Engineering a nanobody against UPF0102 protein EV699_11669

The target, UPF0102 protein EV699_11669 from Pseudomonadota, had this sequence: MAARKPPGHNDPGAENLSPAQRRGRVGEDQALHYLEGQGLRLVARNVRYPVGELDIVMLDGDCLVFVEVRRRRDAGFGSPAESVTRSKQQRLIRAAQYYLVQHPHRAGCRFDVIAITPGPCEARLEWIRDAFSA

The starting binder was a 121-residue nanobody: QVQLVESGGGLVQAGGSLRLSCAASGFTSGNYPMAWYRQAPGKEREWVAAIGNRKPRNRYADSVKGRFTISRDNAKNTVYLQMNSLKPEDTAVYYCNVMNKVGPDFVRVYWGQGTQVTVSA

The predicted pose of the binder on its target:
């Protein structure tokens, strides 16, 4: 289904990304680099389905890991950076189910969150393993 | 306090080469994951290359594969980016990025101030 934002704003052919979109791509790159340093291997990125999107798909040994990258404003009153709303969790679960139909996996799967929070020295990146269950 | 100092940028003609350095200091422990990013005027900051913290596992963006080589000297706590066959589209400020472990499941992510690379046609 179409995104809630205007089609032009989400147009893949748009030449410039908004500041928020640019921060999102850097955050995903940082999350990927961090997880690779922890021994995980990249399988896929930005897998999109009508029901939802998977930011990063990785292997931790034989375990397939669906990684959601979240950002939190330093002084904002938003959701906790390590929390994923129930609605978002359901979209991620549905997207993962679609992924697994197309890419069967014999071993276990899990959902992890990488939370990126501004801090005194720059940004902090936290890895929350097994952040929620299907 | 962690400090990252990039150097080696400059003006070069297309087809030329430059070698960037990123010296890291203020870390409490040894090898760190390090990466290079770049940002052209009016464009998003983008990942260029990364080098792992255990066994060297070099990764490159598709746009630079075969032309750029990342390496590190652990004794000097320095990462290098050798840039060959430079193109005008490589013009950007290049930033060093480092992740320093500060807890069991989190790191702090540091950026350098950047070094300008300008490639003239």
């Amino acid at each position: 289904m179409a995104a809630r934002k205007p089609p032009g704003h989400n147009d893949p052919g748009a030449e410039n990304l908004s500041p928020a979109q640019r921060r999102g791509r850097v955050g995903e790159d940082q999350a990927l680099h961090y997880l690779e340093g922890q021994g995980l291997r990249l399988v896929a990125r930005n897998v999109r389905y009508p029901v939802g999107e998977l930011d990063i798909v990785m292997l931790d040994g034989d375990c397939l890991v669906f990684v959601e990258v979240r950002r939190r404003r330093d002084a904002g009153f938003g959701s906790p950076a390590e929390s994923v709303t129930r609605s978002k969790q359901q979209r991620l679960i549905r997207a993962a189910q679609y992924y697994l139909v197309q890419h069967p996996h014999r071993a276990g799967c899990r959902f992890d969150v990488i939370a990126i929070t501004p801090g005194p020295c720059e940004a902090r990146l936290e890895w929350i393993r097994d952040a929620f269950s299907a | 306090q962690v400090q990252l100092v990039e150097s080696g940028g400059g003006l070069v003609q297309a087809g030329g080469s430059l070698r960037l350095s990123c010296a890291a200091s203020g870390f409490t422990s040894g090898n760190y994951p390090m990466a290079w990013y770049r940002q052209a005027p009016g464009k998003e900051r983008e990942w260029v290359a990364a080098i792992g913290n255990r066994k060297p596992r070099n990764r490159y963006a598709d746009s630079v594969k075969g032309r750029f080589t990342i390496s590190r000297d652990n004794a000097k706590n320095t990462v290098y980016l050798q840039m060959n066959s430079l193109k005008p589209e490589d013009t950007a400020v290049y930033y060093c990025n480092v992740m320093n472990k500060v807890g069991p499941d989190f790191v702090r992510v540091y950026w350098g101030q950047g070094t300008q690379v300008t490639v003239s046609a």

All structures and binding effects described here were inferred by computation, not observed. Residues are numbered sequentially along each chain, with no antibody scheme.

The site combined a helix and a strand. On the helix, binder P33 and A50 lay against target H33, binder M99 touched target Q30, H33 and Y34, and binder R59 formed a salt bridge with target E36. Framework residues E44 and W47 met target R22 and D29. Along the strand, the binder's CDR3 loop made backbone hydrogen bonds with target A123, L125 and W127. Each step modified the template, meaning the best design so far.

The first step was R108→L, at a CDR3 arginine that grazed target A123 and R124. Carrying it, the binder was predicted to be severely impaired relative to the template. No reliable pose emerged, and the arginine's faint contacts did not explain so large a loss.

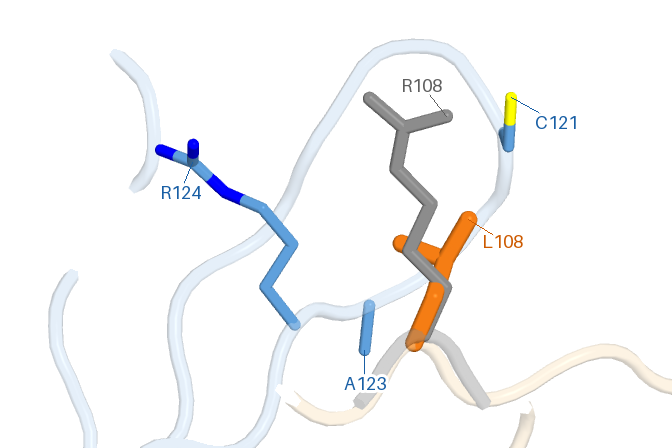
R108→L laid onto the template's pose near target C121, A123 and R124, with the old side chain gray, the new one orange and the target blue. Each close-up shows one of several predicted models, with close polar atoms joined by dashes; the text follows the consensus of the predictions, so the two can differ.

Next came G52→T/D105→S/V107→A. Binder G52 had no stable contact, D105 and V107 paired with the backbone of target W127 and L125, and V107 also lay against target Y34 and L125. The combination likely favored complex formation and became the template. Both backbone bonds survived, A107 still touched target Y34, T52 reached target G37, and binder R54 settled against target G37 and Q38. Wider coverage of the helix end may have helped, but no single substitution could be credited.

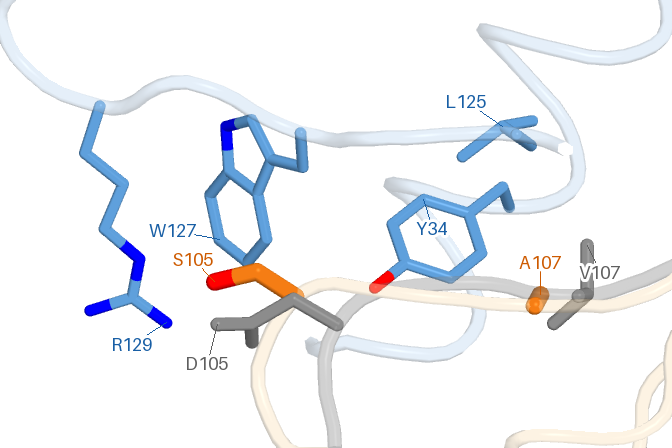
V107→A and D105→S beside target Y34, L125, W127 and R129.

V109→I enlarged a CDR3 valine that rested on target A123 and bonded to its backbone. The modeled complex suggested tighter binding, and the substitution was carried forward. I109 kept those contacts and added target Q30 and L125. Its extra methyl group probably filled space between helix and strand, while its β-branched shape still suited an extended backbone.

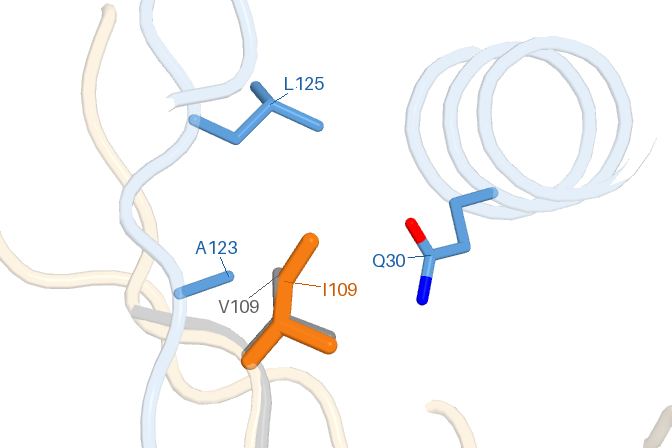
V109→I among target Q30, A123 and L125.

In M34→Q/P104→H/R108→F, binder M34 had skimmed target H33, P104 had brushed target Y34, W127 and R129, and R108 by now formed a salt bridge with target E122. The computed verdict was much worse binding. Q34 made no lasting contact, H104 made a backbone hydrogen bond with target R129, and F108 lay against target E122 and R124. Binder E44 gained a salt bridge to target R23, but binder P33 and R59 lost their packing on the helix. This shift and the missing charge at 108 were both plausible causes.

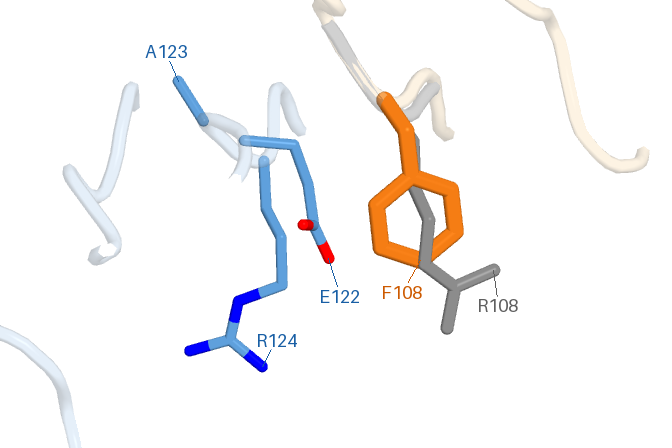
R108→F beside target E122, A123 and R124.

N97→Q/M99→I/A107→V altered three CDR3 residues: N97 grazed target Q30, M99 covered target Q30, H33 and Y34, and A107 met target Y34 and L125. Against this variant, the predicted advantage went heavily to the template. The variant could not be placed with confidence, so the cause remained unresolved.

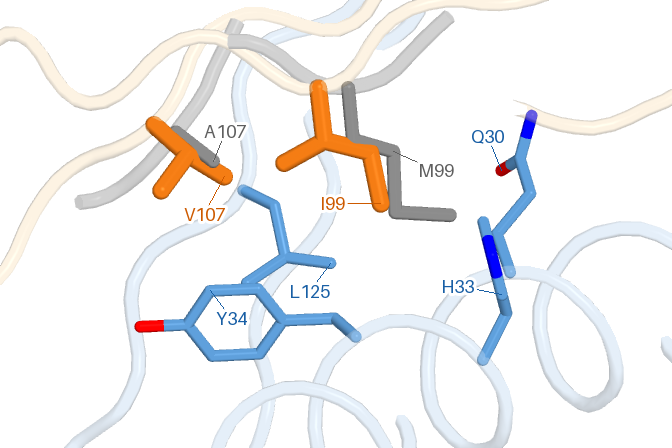
A107→V and M99→I with target Q30, H33, Y34 and L125.

Y110→N replaced a CDR3 tyrosine that leaned on target E122. The variant was expected to bind far more weakly than the template. N110 held no stable contact, suggesting that in this design the short amide could not make up for the ring's reach and surface.

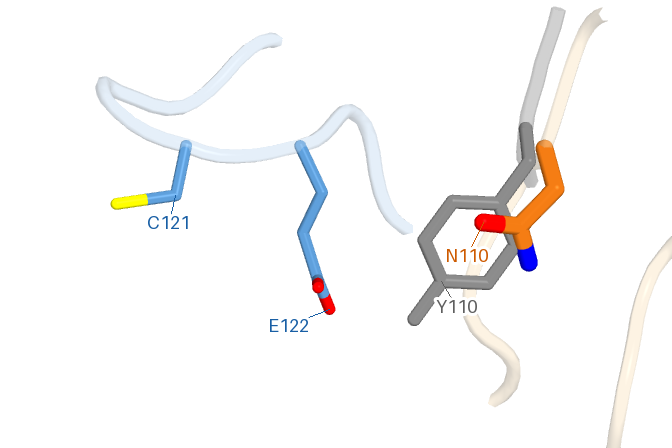
Y110→N near target C121 and E122.

M99→I was then made alone, at the position facing target Q30, H33 and Y34. With isoleucine, the binder was improved in predicted binding and became the template. I99 touched the same three residues, while binder E44, A107 and I109 gained contacts with target P19, L125 and I116, respectively. A shorter, less flexible hydrophobic side chain may have let the surfaces settle closer. The earlier triple's failure therefore pointed toward its other substitutions, or their combination.

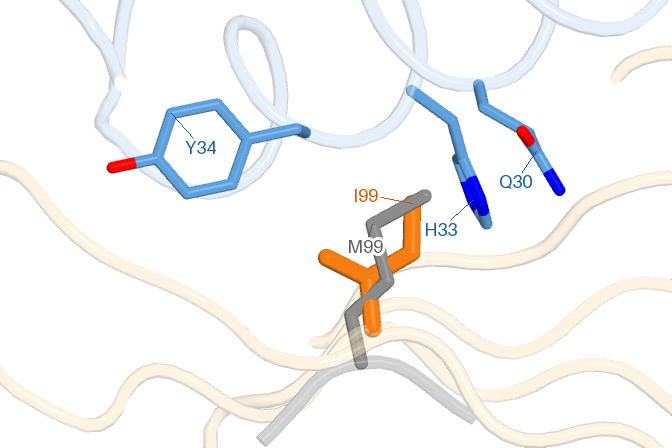
M99→I against target Q30, H33 and Y34.

M34→L/K55→D/F106→T touched all three CDRs. Binder M34 skimmed target H33, K55 had no regular partner, and F106 lay on target E126. The set likely left complex formation about the same and was not kept. L34 and D55 made no steady contact, T106 only brushed target Y34, L125 and E126, and binder S105 gained packing against target W127. The ring at 106 seemed dispensable.

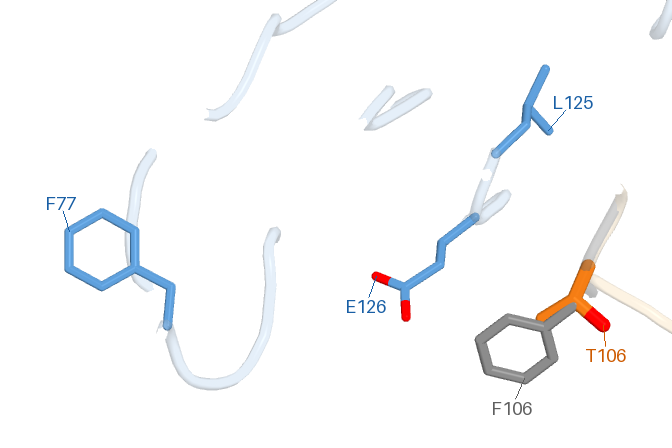
F106→T near target F77, L125 and E126.

F106→V removed that same ring from target E126 with no accompanying substitution. The model suggested no appreciable change in binding, and the template stood. V106 rested on target R124 instead, again implying that a smaller side chain could serve here.

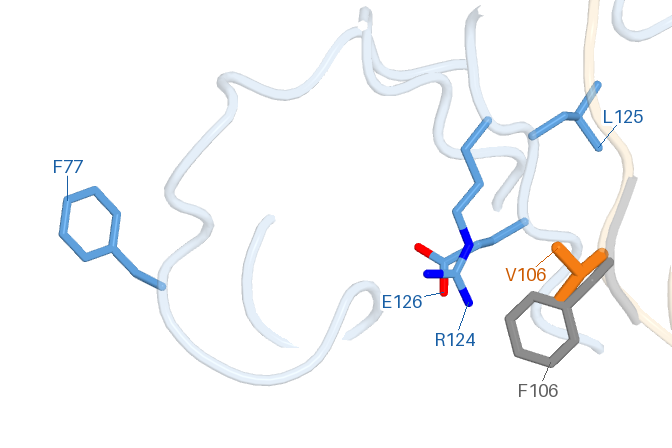
F106→V with target F77, R124, L125 and E126.

Y110→N recurred on the current template, where the tyrosine both lay against target E122 and hydrogen-bonded to it. The computed verdict was steady binding, and Y110 stayed. This time N110 made a hydrogen bond to target E122. Since the two templates differed only by M99→I, the fit around I99 may have made the ring less necessary.

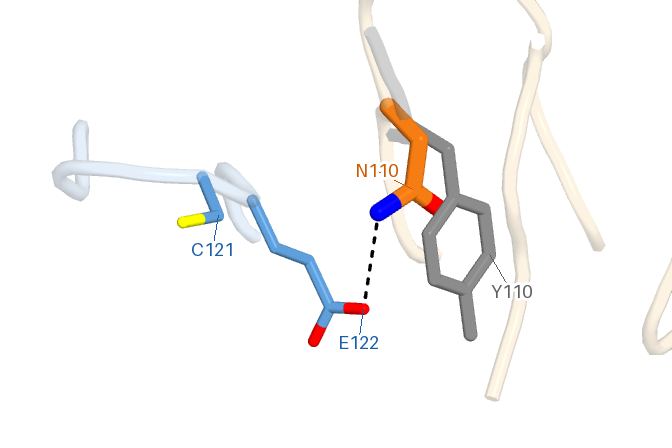
Y110→N beside target C121 and E122.

R59→M exchanged the CDR2 arginine that formed a salt bridge with target E36. The predicted advantage lay strongly with the template. M59 lay against target H33 and E36, but nonpolar contact was apparently a poor replacement for a charged partner to the carboxylate.

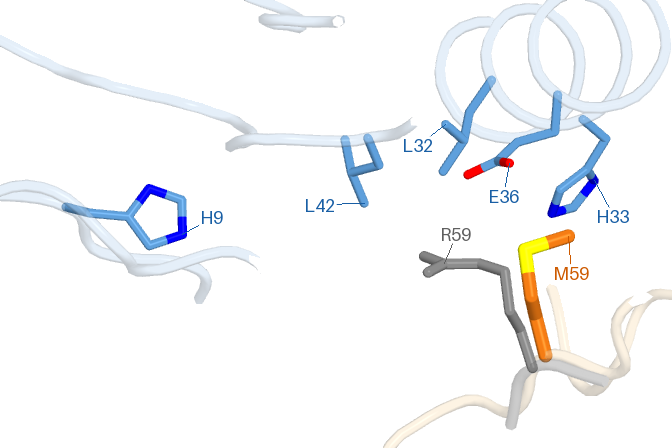
R59→M near target L32, H33, E36 and L42.

A35→K/T52→D/S105→D introduced three charges. Binder A35 had grazed target H33, T52 had brushed target H33 and G37, and S105 had paired with the backbone of target W127. The variant was expected to bind much more weakly. K35 pressed on target H33, D52 had no stable contact, and D105 kept the backbone bond while adding a salt bridge to target R129. However, framework Y37, E44 and W47 lost contact with target V26, P19 and D29. The long lysine may have pushed the helix away, although its effect was not isolated.

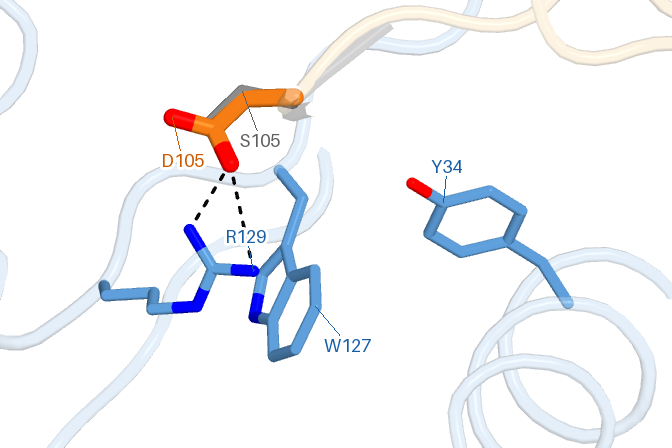
S105→D with target Y34, W127 and R129.

N97→S/A107→V/Y110→K changed the binder residues that skimmed target Q30, lay on target Y34 and L125, and bonded to target E122, respectively. Carrying all three, the binder was greatly impaired in modeled binding. S97 had no lasting contact, V107 kept alanine's contacts, and K110 scarcely reached target C121 and E122. Binder W111 gained target E122, but binder Y37, I99 and K101 lost their contacts with target V26, Q30 and Q38. A weaker hold on the helix was a likely cause.

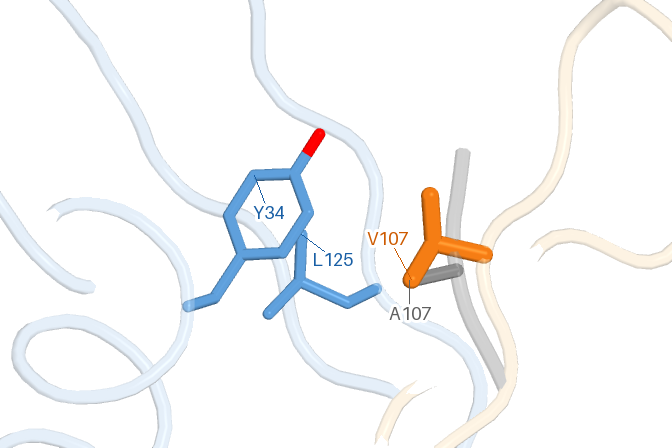
A107→V against target Y34 and L125.

I51→L altered a CDR2 residue whose backbone hydrogen-bonded to target H33. It likely left complex formation unaffected and was not adopted. L51 made the same bond, as was reasonable for an interaction that did not use the binder's side chain.

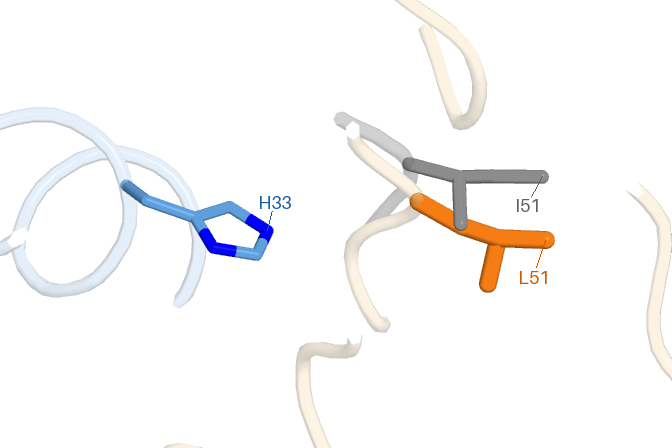
I51→L beside target H33.

Before A50→Y/R59→N/P104→Y, binder A50 lay on target H33, R59 paired with target E36, and P104 brushed target Y34, W127 and R129. The modeled complex suggested essentially unchanged binding, so the template remained. N59 had no stable contact, but Y50 hydrogen-bonded to target E36 while still covering H33. Y104 rested on target R129 and made a backbone hydrogen bond with it. Either tyrosine might have offset the lost salt bridge, Y50 by giving the glutamate another polar partner.

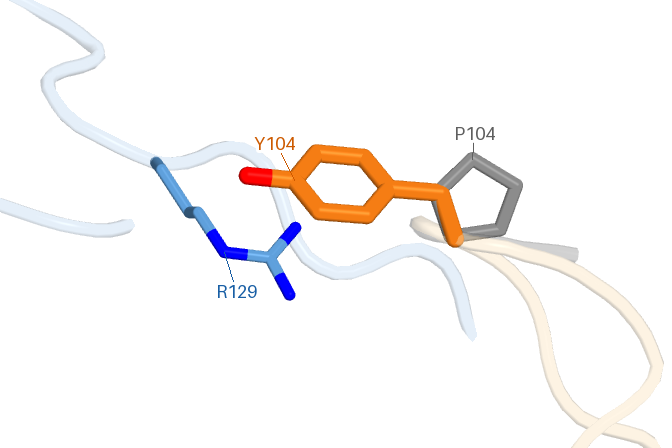
P104→Y beside target R129.

R59→Y/P104→G/I109→T replaced the partner of target E36, the same lightly engaged proline, and the isoleucine nestled among target Q30, I116, A123 and L125. The prediction gave the template a large advantage. With no dependable pose, explanations stayed tentative: a lost salt bridge, a more flexible loop, or a hydroxyl in a largely nonpolar pocket.

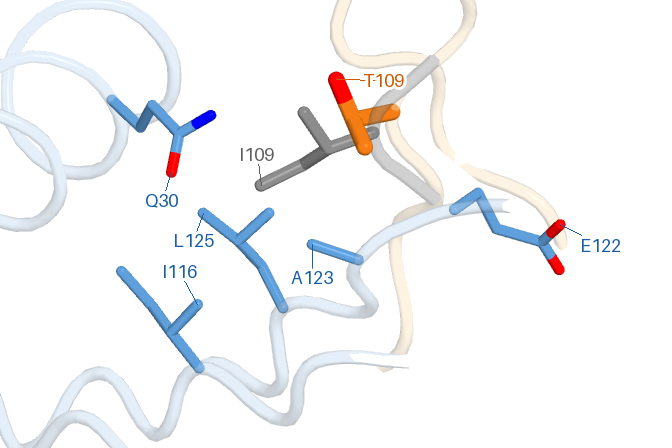
I109→T with target Q30, I116, A123 and L125.

I99→L moved the branch point of the side chain lying on target Q30, H33 and Y34. The variant was expected to bind more weakly than the template. L99 kept target H33 and Y34 but lost Q30, and binder K101 lost its hydrogen bond to target Q38. Because the two side chains are isomers, shape probably mattered more than size.

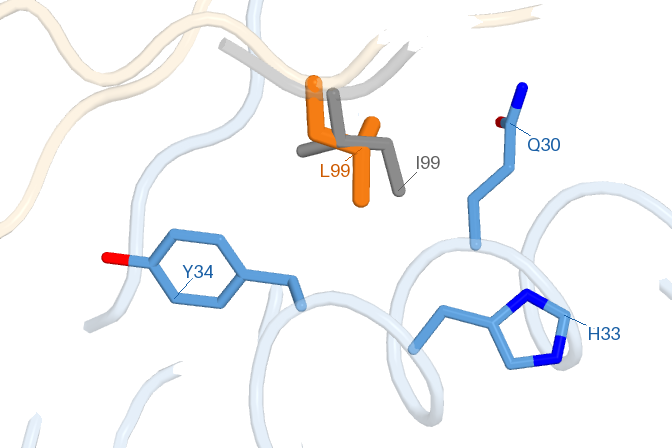
I99→L against target Q30, H33 and Y34.

R108→K exchanged the arginine that lay against target E122 and formed a salt bridge with it. With lysine, the binder was about unchanged in predicted binding, and R108 was retained. K108 preserved both interactions, although binder E44 lost target P19. Either positive side chain appeared sufficient.

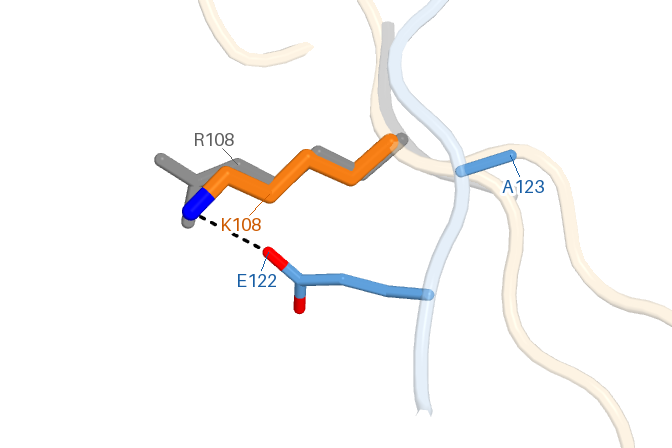
R108→K near target E122 and A123.

The best design carried G52→T/M99→I/D105→S/V107→A/V109→I and had a confidently modeled interface. It was predicted to bind far better than the starting nanobody, and its sequence was: QVQLVESGGGLVQAGGSLRLSCAASGFTSGNYPMAWYRQAPGKEREWVAAITNRKPRNRYADSVKGRFTISRDNAKNTVYLQMNSLKPEDTAVYYCNVINKVGPSFARIYWGQGTQVTVSA

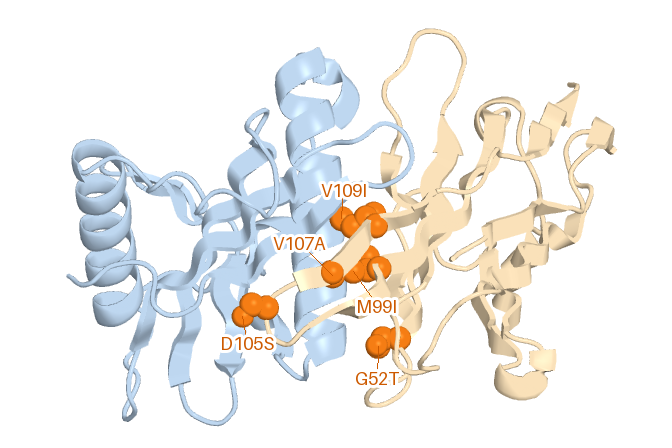
The final complex, with the target pale blue, the binder pale orange and side chains that differ from the start as orange spheres.

Overall, the predictions favored a binder that held helix and strand together. Binder positions 105, 107 and 109 supplied backbone pairing with the strand, while isoleucines at 99 and 109 supplied hydrophobic fit, each with a predicted gain on its own. T52, S105 and A107 were favored as a group. Around this core, target E122 was best served by arginine or lysine at binder 108, and target E36 by a polar partner, either binder R59 or possibly Y50. Framework Y37, E44, W47 and W111 supported the helix, whose far end met binder R54 and K101.

The models tolerated leucine at binder 51, smaller residues at 106, and asparagine at 110 only once I99 was present. They disfavored leucine at 99, uncharged hydrophobic residues at 108 and methionine at 59. Less certainly, because these came only in combinations, they argued against lysine at 35, aspartate at 52, threonine at 109, and replacing N97 while restoring valine at 107.